# Substitutions in a minibinder against elongation factor Ts

The target was bacterial elongation factor Ts.

Target sequence: MSFNINDIKKLREETGAGVLEVKQALENAEGDYEKAKAELMKKVAAKAAKKADRVTKDGLVESYIHAGGKVGSLVTLACETDFVAKTDDFKKLAHEVAMQVCTEEFENVDELLNSEYIRDPGKKIKDLIDEVVAKVGEKVEIREFTKFNVRA

Starting minibinder: PSPALVRGTIAAFEREVRRAEEHPVKSPREAEEAERTGRTMDGSIVALMKAGASERTIVRLLDLQARRQRLVDAQVARLQ

A model of the two together, with the target as the first chain:
Amino acid sequence: MSFNINDIKKLREETGAGVLEVKQALENAEGDYEKAKAELMKKVAAKAAKKADRVTKDGLVESYIHAGGKVGSLVTLACETDFVAKTDDFKKLAHEVAMQVCTEEFENVDELLNSEYIRDPGKKIKDLIDEVVAKVGEKVEIREFTKFNVRA
Amino acid sequence: PSPALVRGTIAAFEREVRRAEEHPVKSPREAEEAERTGRTMDGSIVALMKAGASERTIVRLLDLQARRQRLVDAQVARLQ
Repeated sequence: MSFNINDIKKLREETGAGVLEVKQALENAEGDYEKAKAELMKKVAAKAAKKADRVTKDGLVESYIHAGGKVGSLVTLACETDFVAKTDDFKKLAHEVAMQVCTEEFENVDELLNSEYIRDPGKKIKDLIDEVVAKVGEKVEIREFTKFNVRA
Repeated sequence: PSPALVRGTIAAFEREVRRAEEHPVKSPREAEEAERTGRTMDGSIVALMKAGASERTIVRLLDLQARRQRLVDAQVARLQ
């Protein structure tokens, strides 16, 4: 049995997948880290999709003002309970989404979800949401957002 | 991590395997509770990895988690 604790820890953090799933993915990929990561992200996305019918009753409103004060945003990120709304994982996700809103003109939530994450262009914003859903076990969604720009 | 923490964690995982054997999941609410228990067990493994627990300890916990998960998956599948 091949076992690499450091790869397991990293993939768990990067994907939100459980340690057992991570171990199995690394074994299936014969230790190929990027192949295992891709497999895990597919499973994480599938699990998030199963929560599509859940009702989100909590969340937070997050703001972001870019350096220099010329561009800013507000985002409503929703989840199922106040417990999740208070977690660091949820708060960090809200911040990253608010920052992403400032990067270009998005017409709607679907366009934002499918945009390339500015910190890691290999990921979409939807992938970030799915990773947090995997970690917290609740539906998480972007409800609405707006961008402000002094240059209109 | 302390030997007492390691032994206590293994005992807790062994108890969860026995619980799954003796009290099969029979409802959607129980399936959600079983999922939450699984996330708690996962968090315990991660915490011990960060604390420097031996590979032998981590393999043991993963084997127990895998045994439990197979039981829970079969039980949940019967609800479908």

Every structure and every effect on binding here came from a prediction model, so they are presumably reasonable guesses, but none was measured.

Round 1. Q65F was tried, and predicted binding to the target rose. Gln65, on the binder's third helix, had only grazed target Leu20, whereas phenylalanine settled against both Val19 and Leu20. A nonpolar side chain probably suited this greasy patch better than a polar amide did. Elsewhere, binder Ile58 moved from target Phe3 to Ile5, and binder Leu62 lost touch with target Lys23. The variant became the baseline.

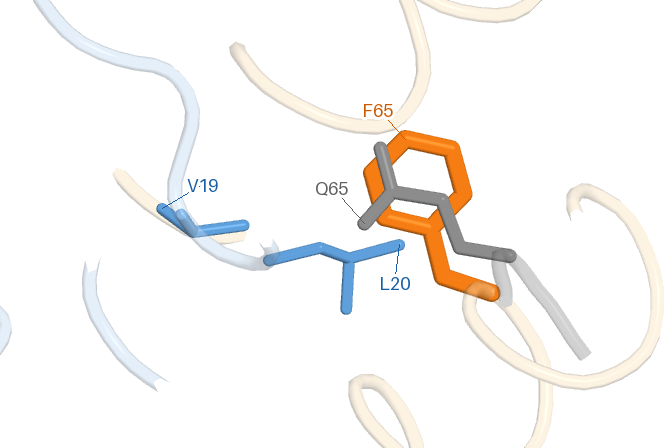
Q65F, with the old side chain in gray, the new one in orange, and target Val19 and Leu20 in blue. Each close-up shows one of several predicted models, with close polar atoms joined by dashes; the text follows the consensus of the predictions, so the two can differ.

Round 2. The modelled affinity of the G43D variant came out about even with the baseline. Gly43, on the binder's second helix, had made no steady contact, and aspartate added a salt bridge to target Arg12. That arginine already had a partner in binder Asp42, so a second acid may have had little to add. The substitution was not kept in this round.

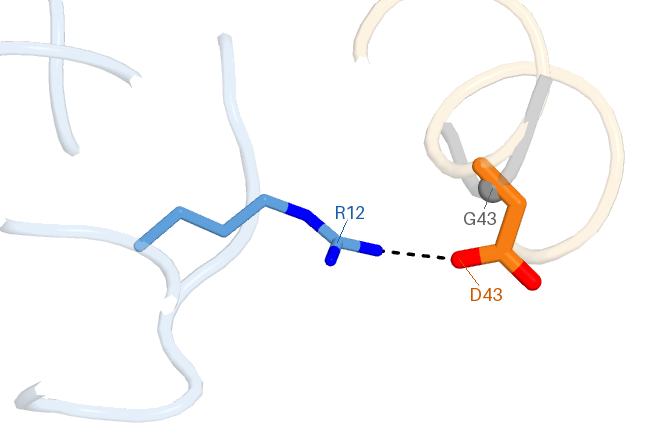
G43D beside target Arg12.

Round 3. Next came R39E+L62W, and computed binding worsened sharply. Binder Arg39 had skimmed the target from Ala134 to Gly137, and binder Leu62 had rested on target Val19. The variant could not be placed reliably on the target, leaving no new contacts to read. Tryptophan may have been too bulky for the leucine's space, but the charge reversal at 39 could also have been responsible. The baseline stood.

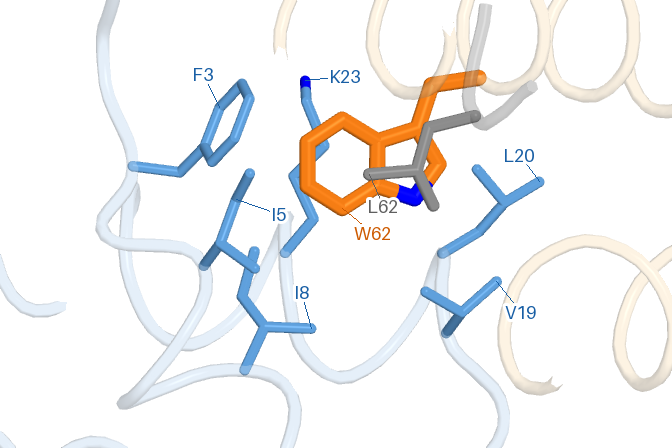
L62W among target Phe3, Ile5, Ile8, Val19, Leu20 and Lys23.

Round 4. With I45V+K50R+E55D+F65L in place, predicted binding was about the same as for the baseline. Binder Val45 and Asp55 kept their predecessors' contacts with target Val19 and Ile5, respectively. Binder Arg50 formed a salt bridge with target Glu13, which the lysine had only brushed, while binder Leu65 held target Leu20 but let go of Val19. Each substitution preserved charge or nonpolar character, which may be why the set was tolerated. None was carried forward.

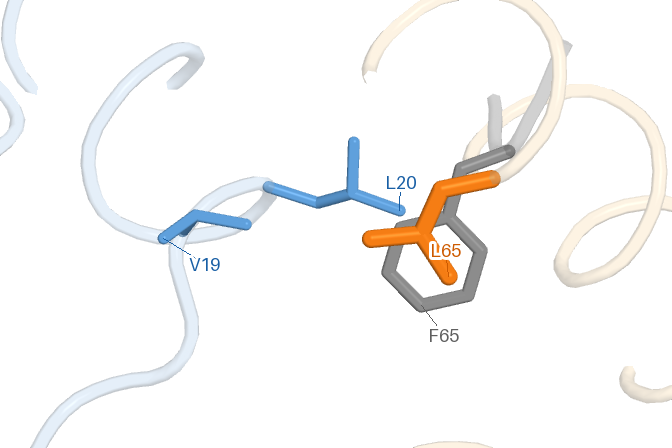
F65L beside target Val19 and Leu20.

Round 5. R39L+K50D was favorable for modelled binding. On the binder's second helix, Leu39 lay against target Val136, where arginine had made only glancing contact. Binder Asp50 formed a salt bridge with target Lys9, replacing a lysine that had sat near that like charge. Binder Glu35 also gained bridges to target Lys51 and Arg54, although contacts with target Ile8 and Ile5 were lost by binder Met49 and Ile58, respectively. Both substitutions plausibly matched their surroundings better, but their shares could not be separated. Both entered the baseline.

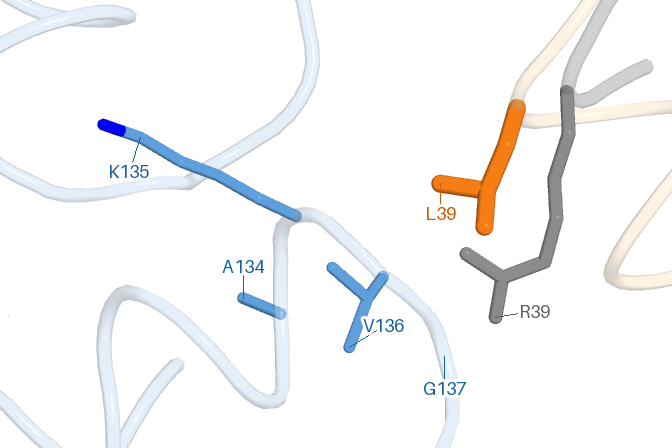
R39L beside target Ala134, Lys135, Val136 and Gly137.

Round 6. Given T40I+G43D+E55K+D63S, the binder was predicted to bind more readily. Binder Lys55 leaned on target Phe3, whereas glutamate had barely reached Met1; lysine's long, positively tipped chain can suit an aromatic ring. Binder Asp43 again bridged to target Arg12, and binder Glu32 gained contact with target Arg54. Binder positions 40 and 63 had no steady target contact before or after. Since G43D alone had been neutral on an earlier baseline, Lys55 was a plausible contributor, though it was not isolated. All four were carried forward.

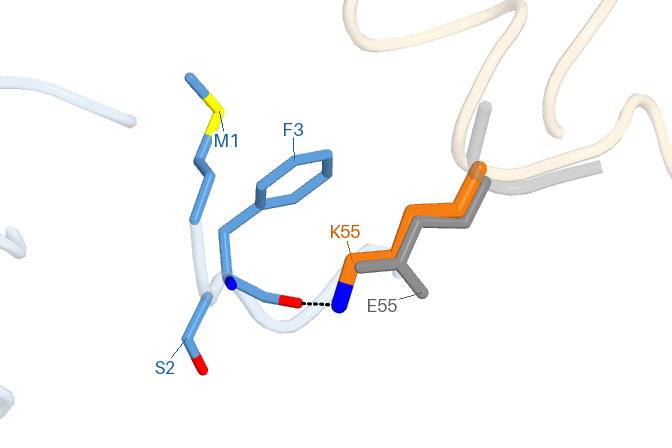
E55K beside target Met1, Ser2 and Phe3.

Round 7. E32D+D42E+V46E+Q69Y was tried, and computed binding dropped steeply. The contacts did little to explain it. Binder Glu42 kept the aspartate's interactions, Asp32 bridged to target Arg54, and binder Tyr69 lay on target Leu20 as glutamine had. Binder Glu46 turned a packing contact with target Arg12 into a salt bridge. The visible losses were binder Val59 on target Met1 and binder Leu62 on target Phe3. Crowding another acid around Arg12 may have been costly. The set was discarded.

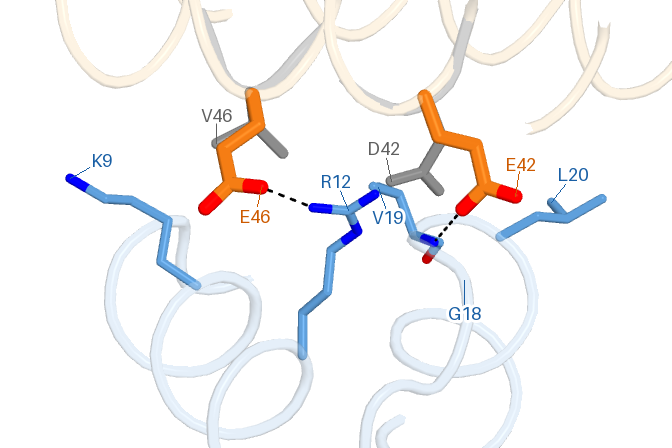
D42E+V46E with target Lys9, Arg12, Gly18, Val19 and Leu20.

Round 8. Set against the baseline, the predicted affinity of the D50Y variant came out behind. Tyrosine still lay against target Lys9, but the aspartate's salt bridge was gone. Binder Met49 regained target Ile8, while binder Glu32 lost target Arg54. This single substitution suggested that pairing with the lysine's charge was worth more than covering it with a ring, and Asp50 stayed.

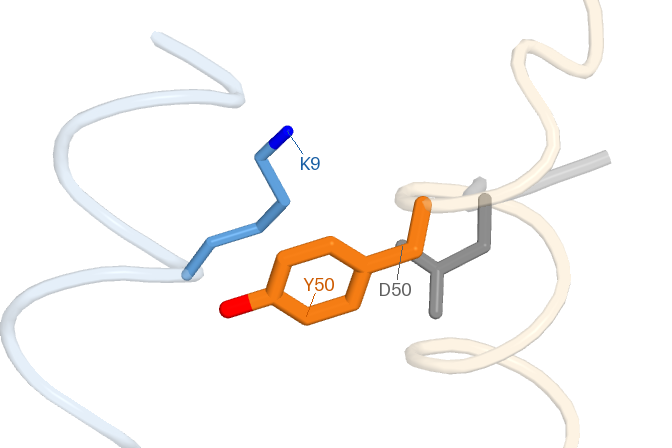
D50Y beside target Lys9.

Round 9. For E32L+L39V+D43E+D50F, modelled binding worsened greatly. Binder Leu32 and Val39 made no steady contact where their predecessors had met target Arg54 and Val136. Binder Glu43 scarcely reached target Arg12, and binder Phe50 touched target Lys9 without a charge to pair with it. The bridge from binder Glu35 to target Lys51 went too. Small packing gains elsewhere apparently could not offset these losses along the second helix, and the baseline was unchanged.

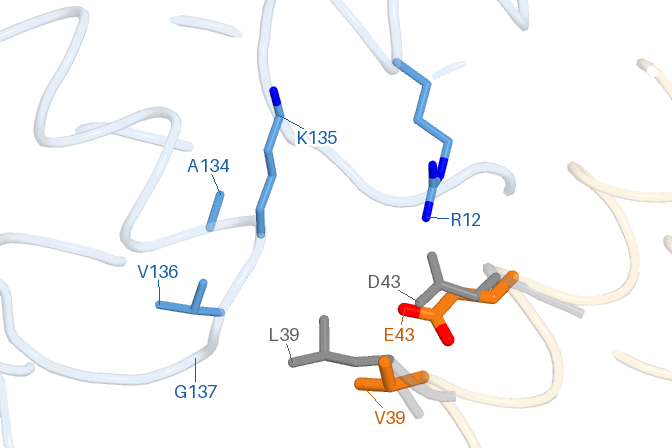
L39V+D43E with target Arg12 and Ala134 through Gly137.

Round 10. With D42Q+I58V+L62Y+F65L in place, binding was predicted to be far weaker than for the baseline. No trustworthy bound arrangement emerged. Binder Asp42 had bridged to target Arg12 and hydrogen-bonded to the backbone of target Val19, while binder Ile58, Leu62 and Phe65 had together covered target Phe3, Val19 and Leu20. Removing the charge, reshaping the nonpolar face, or both could have done the damage. Nothing was kept.

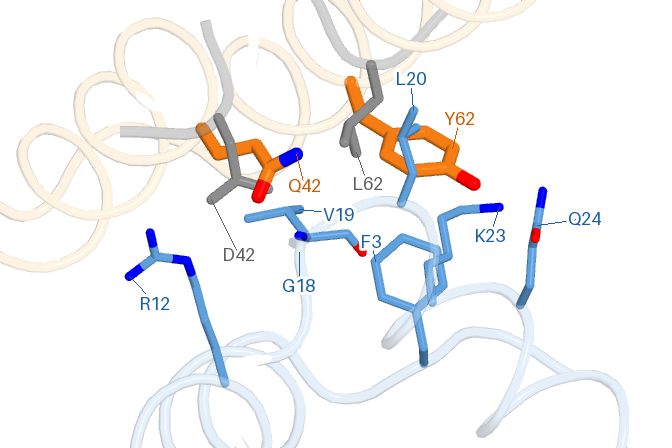
D42Q+L62Y with target Phe3, Arg12, Gly18, Val19, Leu20, Lys23 and Gln24.

Round 11. L62Q was unfavorable for computed binding. On the binder's third helix, leucine had touched both target Phe3 and Val19. Glutamine kept Val19 and added a hydrogen bond to target Lys23, but gave up Phe3. Its neighbors loosened as well, with binder Val59 leaving target Met1 and Phe3, and binder Phe65 leaving target Val19. The hydrogen bond seemingly did not repay the lost nonpolar packing, so Leu62 remained.

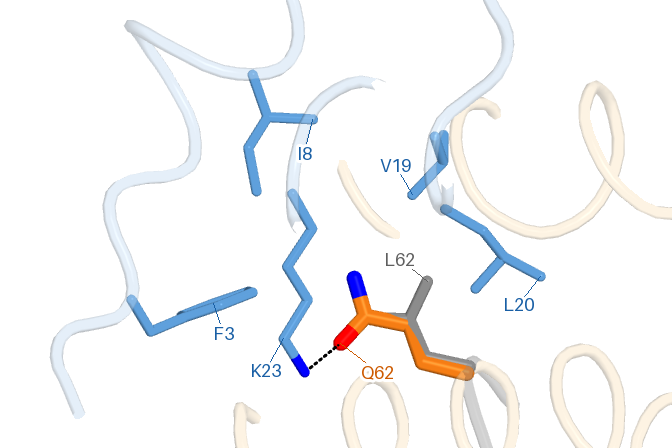
L62Q among target Phe3, Ile8, Val19, Leu20 and Lys23.

Round 12. Carrying E35M+D50A, the binder was expected to bind far less readily. Binder Glu35 had paired with target Lys51 and Arg54, and methionine found no steady partner. Binder Ala50 only grazed target Lys9, the aspartate's former salt-bridge partner. Stripping acids from two well-separated points on the second helix probably explained the large decline, though the cost of each was unresolved. Both acids stayed in the baseline.

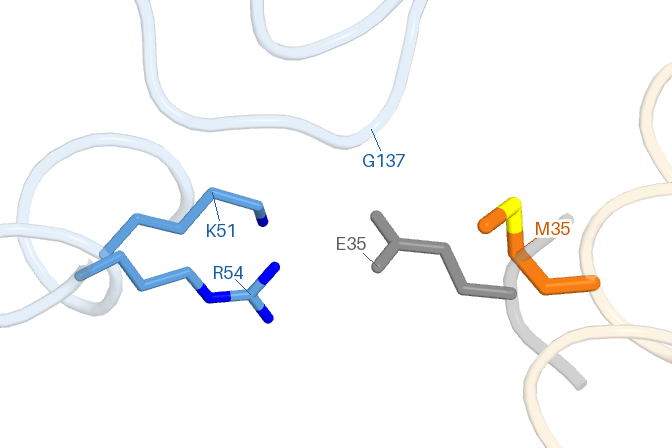
E35M with target Lys51, Arg54 and Gly137.

Round 13. D42A was tried, and predicted binding fell drastically. Binder Asp42 had nestled against target Gly18 and Val19, bonding to the Val19 backbone while pairing with target Arg12. Alanine could offer neither polar interaction, and the variant had no dependable placement on the target. Because nothing else was changed, this was direct evidence that the modelled interface leaned heavily on Asp42, which was retained.

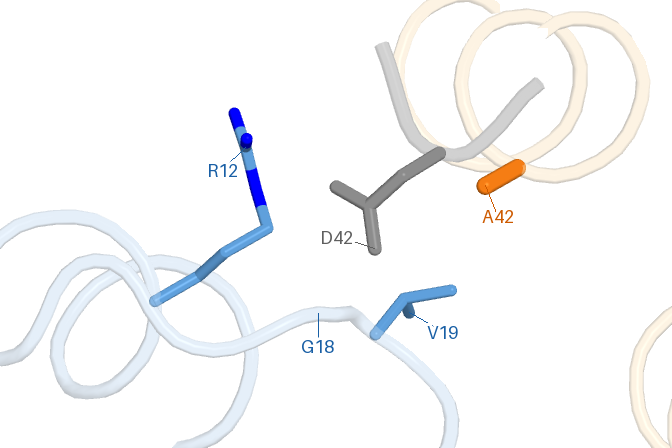
D42A beside target Arg12, Gly18 and Val19.

Round 14. The computed affinity of the F65M variant came out roughly level with the baseline. Methionine stayed on target Leu20 but lost the phenylalanine's contact with target Val19, just as leucine had in round 4. Binder position 65 therefore seemed to need a sizeable nonpolar side chain more than an aromatic ring in particular. With no clear gain, Phe65 was kept.

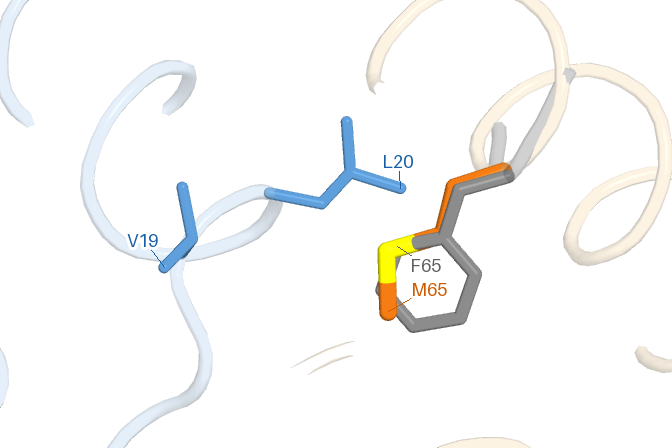
F65M beside target Val19 and Leu20.

Round 15. Then came E32D+D42F+K55N+F65L, for which modelled binding worsened severely. The original binder residues had engaged target Arg54, the region around Arg12 and Val19, Phe3, and Leu20, but the variant's position was too uncertain to assign contacts. Given round 13, replacing Asp42 with a large, uncharged ring was the likeliest cause, although the other substitutions may have contributed. The baseline held.

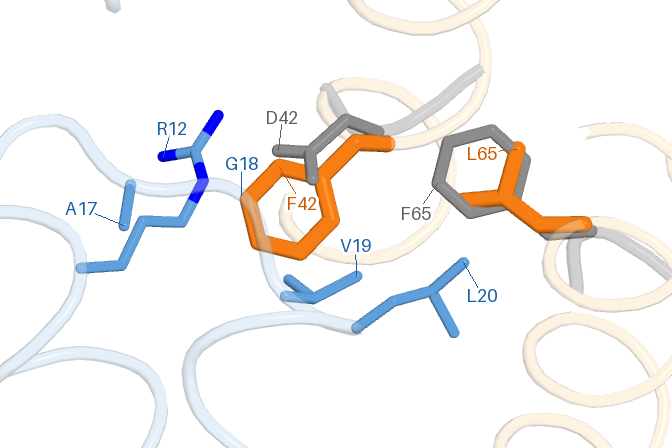
D42F+F65L with target Arg12, Ala17, Gly18, Val19 and Leu20, the variant overlaid on the baseline's pose.

Round 16. With D43G+M49L+D50K+K55E in place, predicted binding was weaker than for the baseline. Three of these restored starting residues, removing the bridges to target Arg12 and Lys9 from binder positions 43 and 50 and moving position 55 from target Phe3 to Ile5. Binder Ile58 made the same move. Binder Leu49 kept target Lys9 but lost the methionine's contact with Ile5. The decline fitted the undoing of earlier gains without singling out a cause, and the set was dropped.

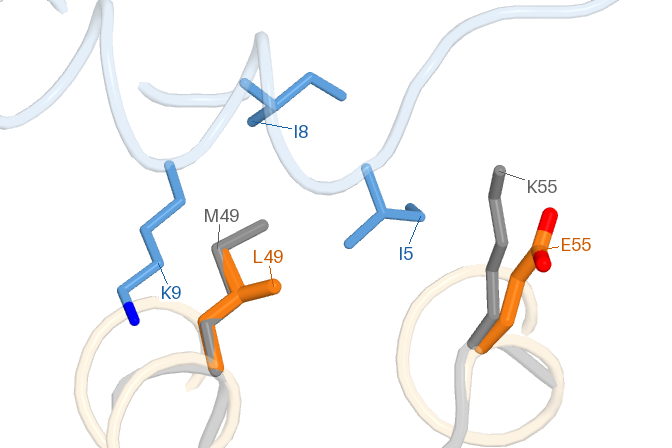
M49L+K55E with target Ile5, Ile8 and Lys9, the baseline binder overlaid on the variant's pose.

Round 17. E35W+I45F was strongly unfavorable for computed binding. Binder Trp35 made no steady contact in place of the bridges to target Lys51 and Arg54. Binder Phe45 pressed on target Val19, which isoleucine had only brushed, and the whole binder shifted. It gained contacts with target Ile5 and Lys23, but its Glu32, Asp42 and Lys55 lost their packing on target Arg54, Gly18 and Phe3, respectively. Lost charge pairing, added bulk or both may have moved it. Neither substitution was kept.

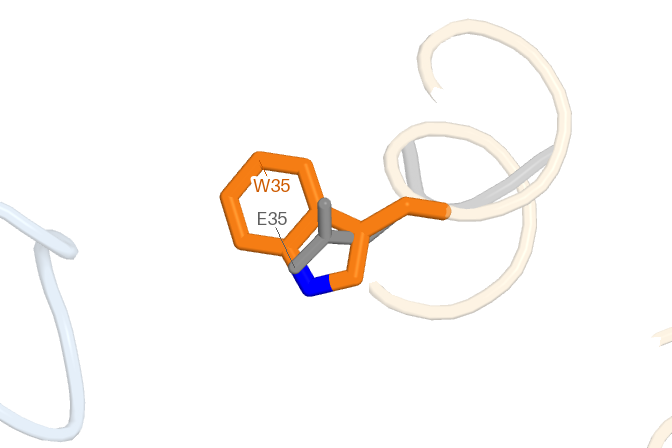
E35W, with the baseline binder overlaid on the variant's pose and no target residue near enough to draw.

The best design overall was the baseline reached in round 6, carrying R39L+T40I+G43D+K50D+E55K+D63S+Q65F. It was predicted to bind far better than the starting design, and its interface was modelled with confidence.

Final sequence: PSPALVRGTIAAFEREVRRAEEHPVKSPREAEEAERTGLIMDDSIVALMDAGASKRTIVRLLSLFARRQRLVDAQVARLQ

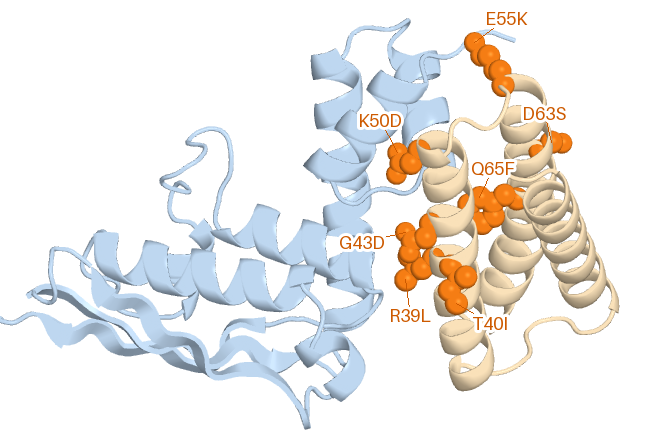
The final complex, with the target in pale blue, the binder in pale orange, and side chains that differ from the start as orange spheres.

On the binder's second helix, the predictions favored acids placed opposite the target's basic residues. Asp42 had the clearest support, joining target Arg12 to a hydrogen bond with the Val19 backbone, and every variant that replaced it fared far worse. Binder Asp50 opposite target Lys9 did better than tyrosine. Binder Glu35 opposite target Lys51 and Arg54 also appeared valuable, as did the nonpolar Leu39 against target Val136, though both were changed only alongside other positions.

On the third helix, the predictions favored a largely nonpolar face over target Phe3, Val19 and Leu20. Binder Ile58, Val59 and Leu62 supplied much of it, with Lys55 also lying on Phe3 and either phenylalanine or methionine serving at 65. Glutamine at 62 was disfavored, and large aromatics at 45 or 62 appeared only in combinations that fared far worse. Extra salt bridges were no guarantee of a gain, since Asp43 alone changed little. The predictions thus favored keeping the well-placed acids and the leucine at 62, and avoiding polar or oversized replacements in the middle of the nonpolar face.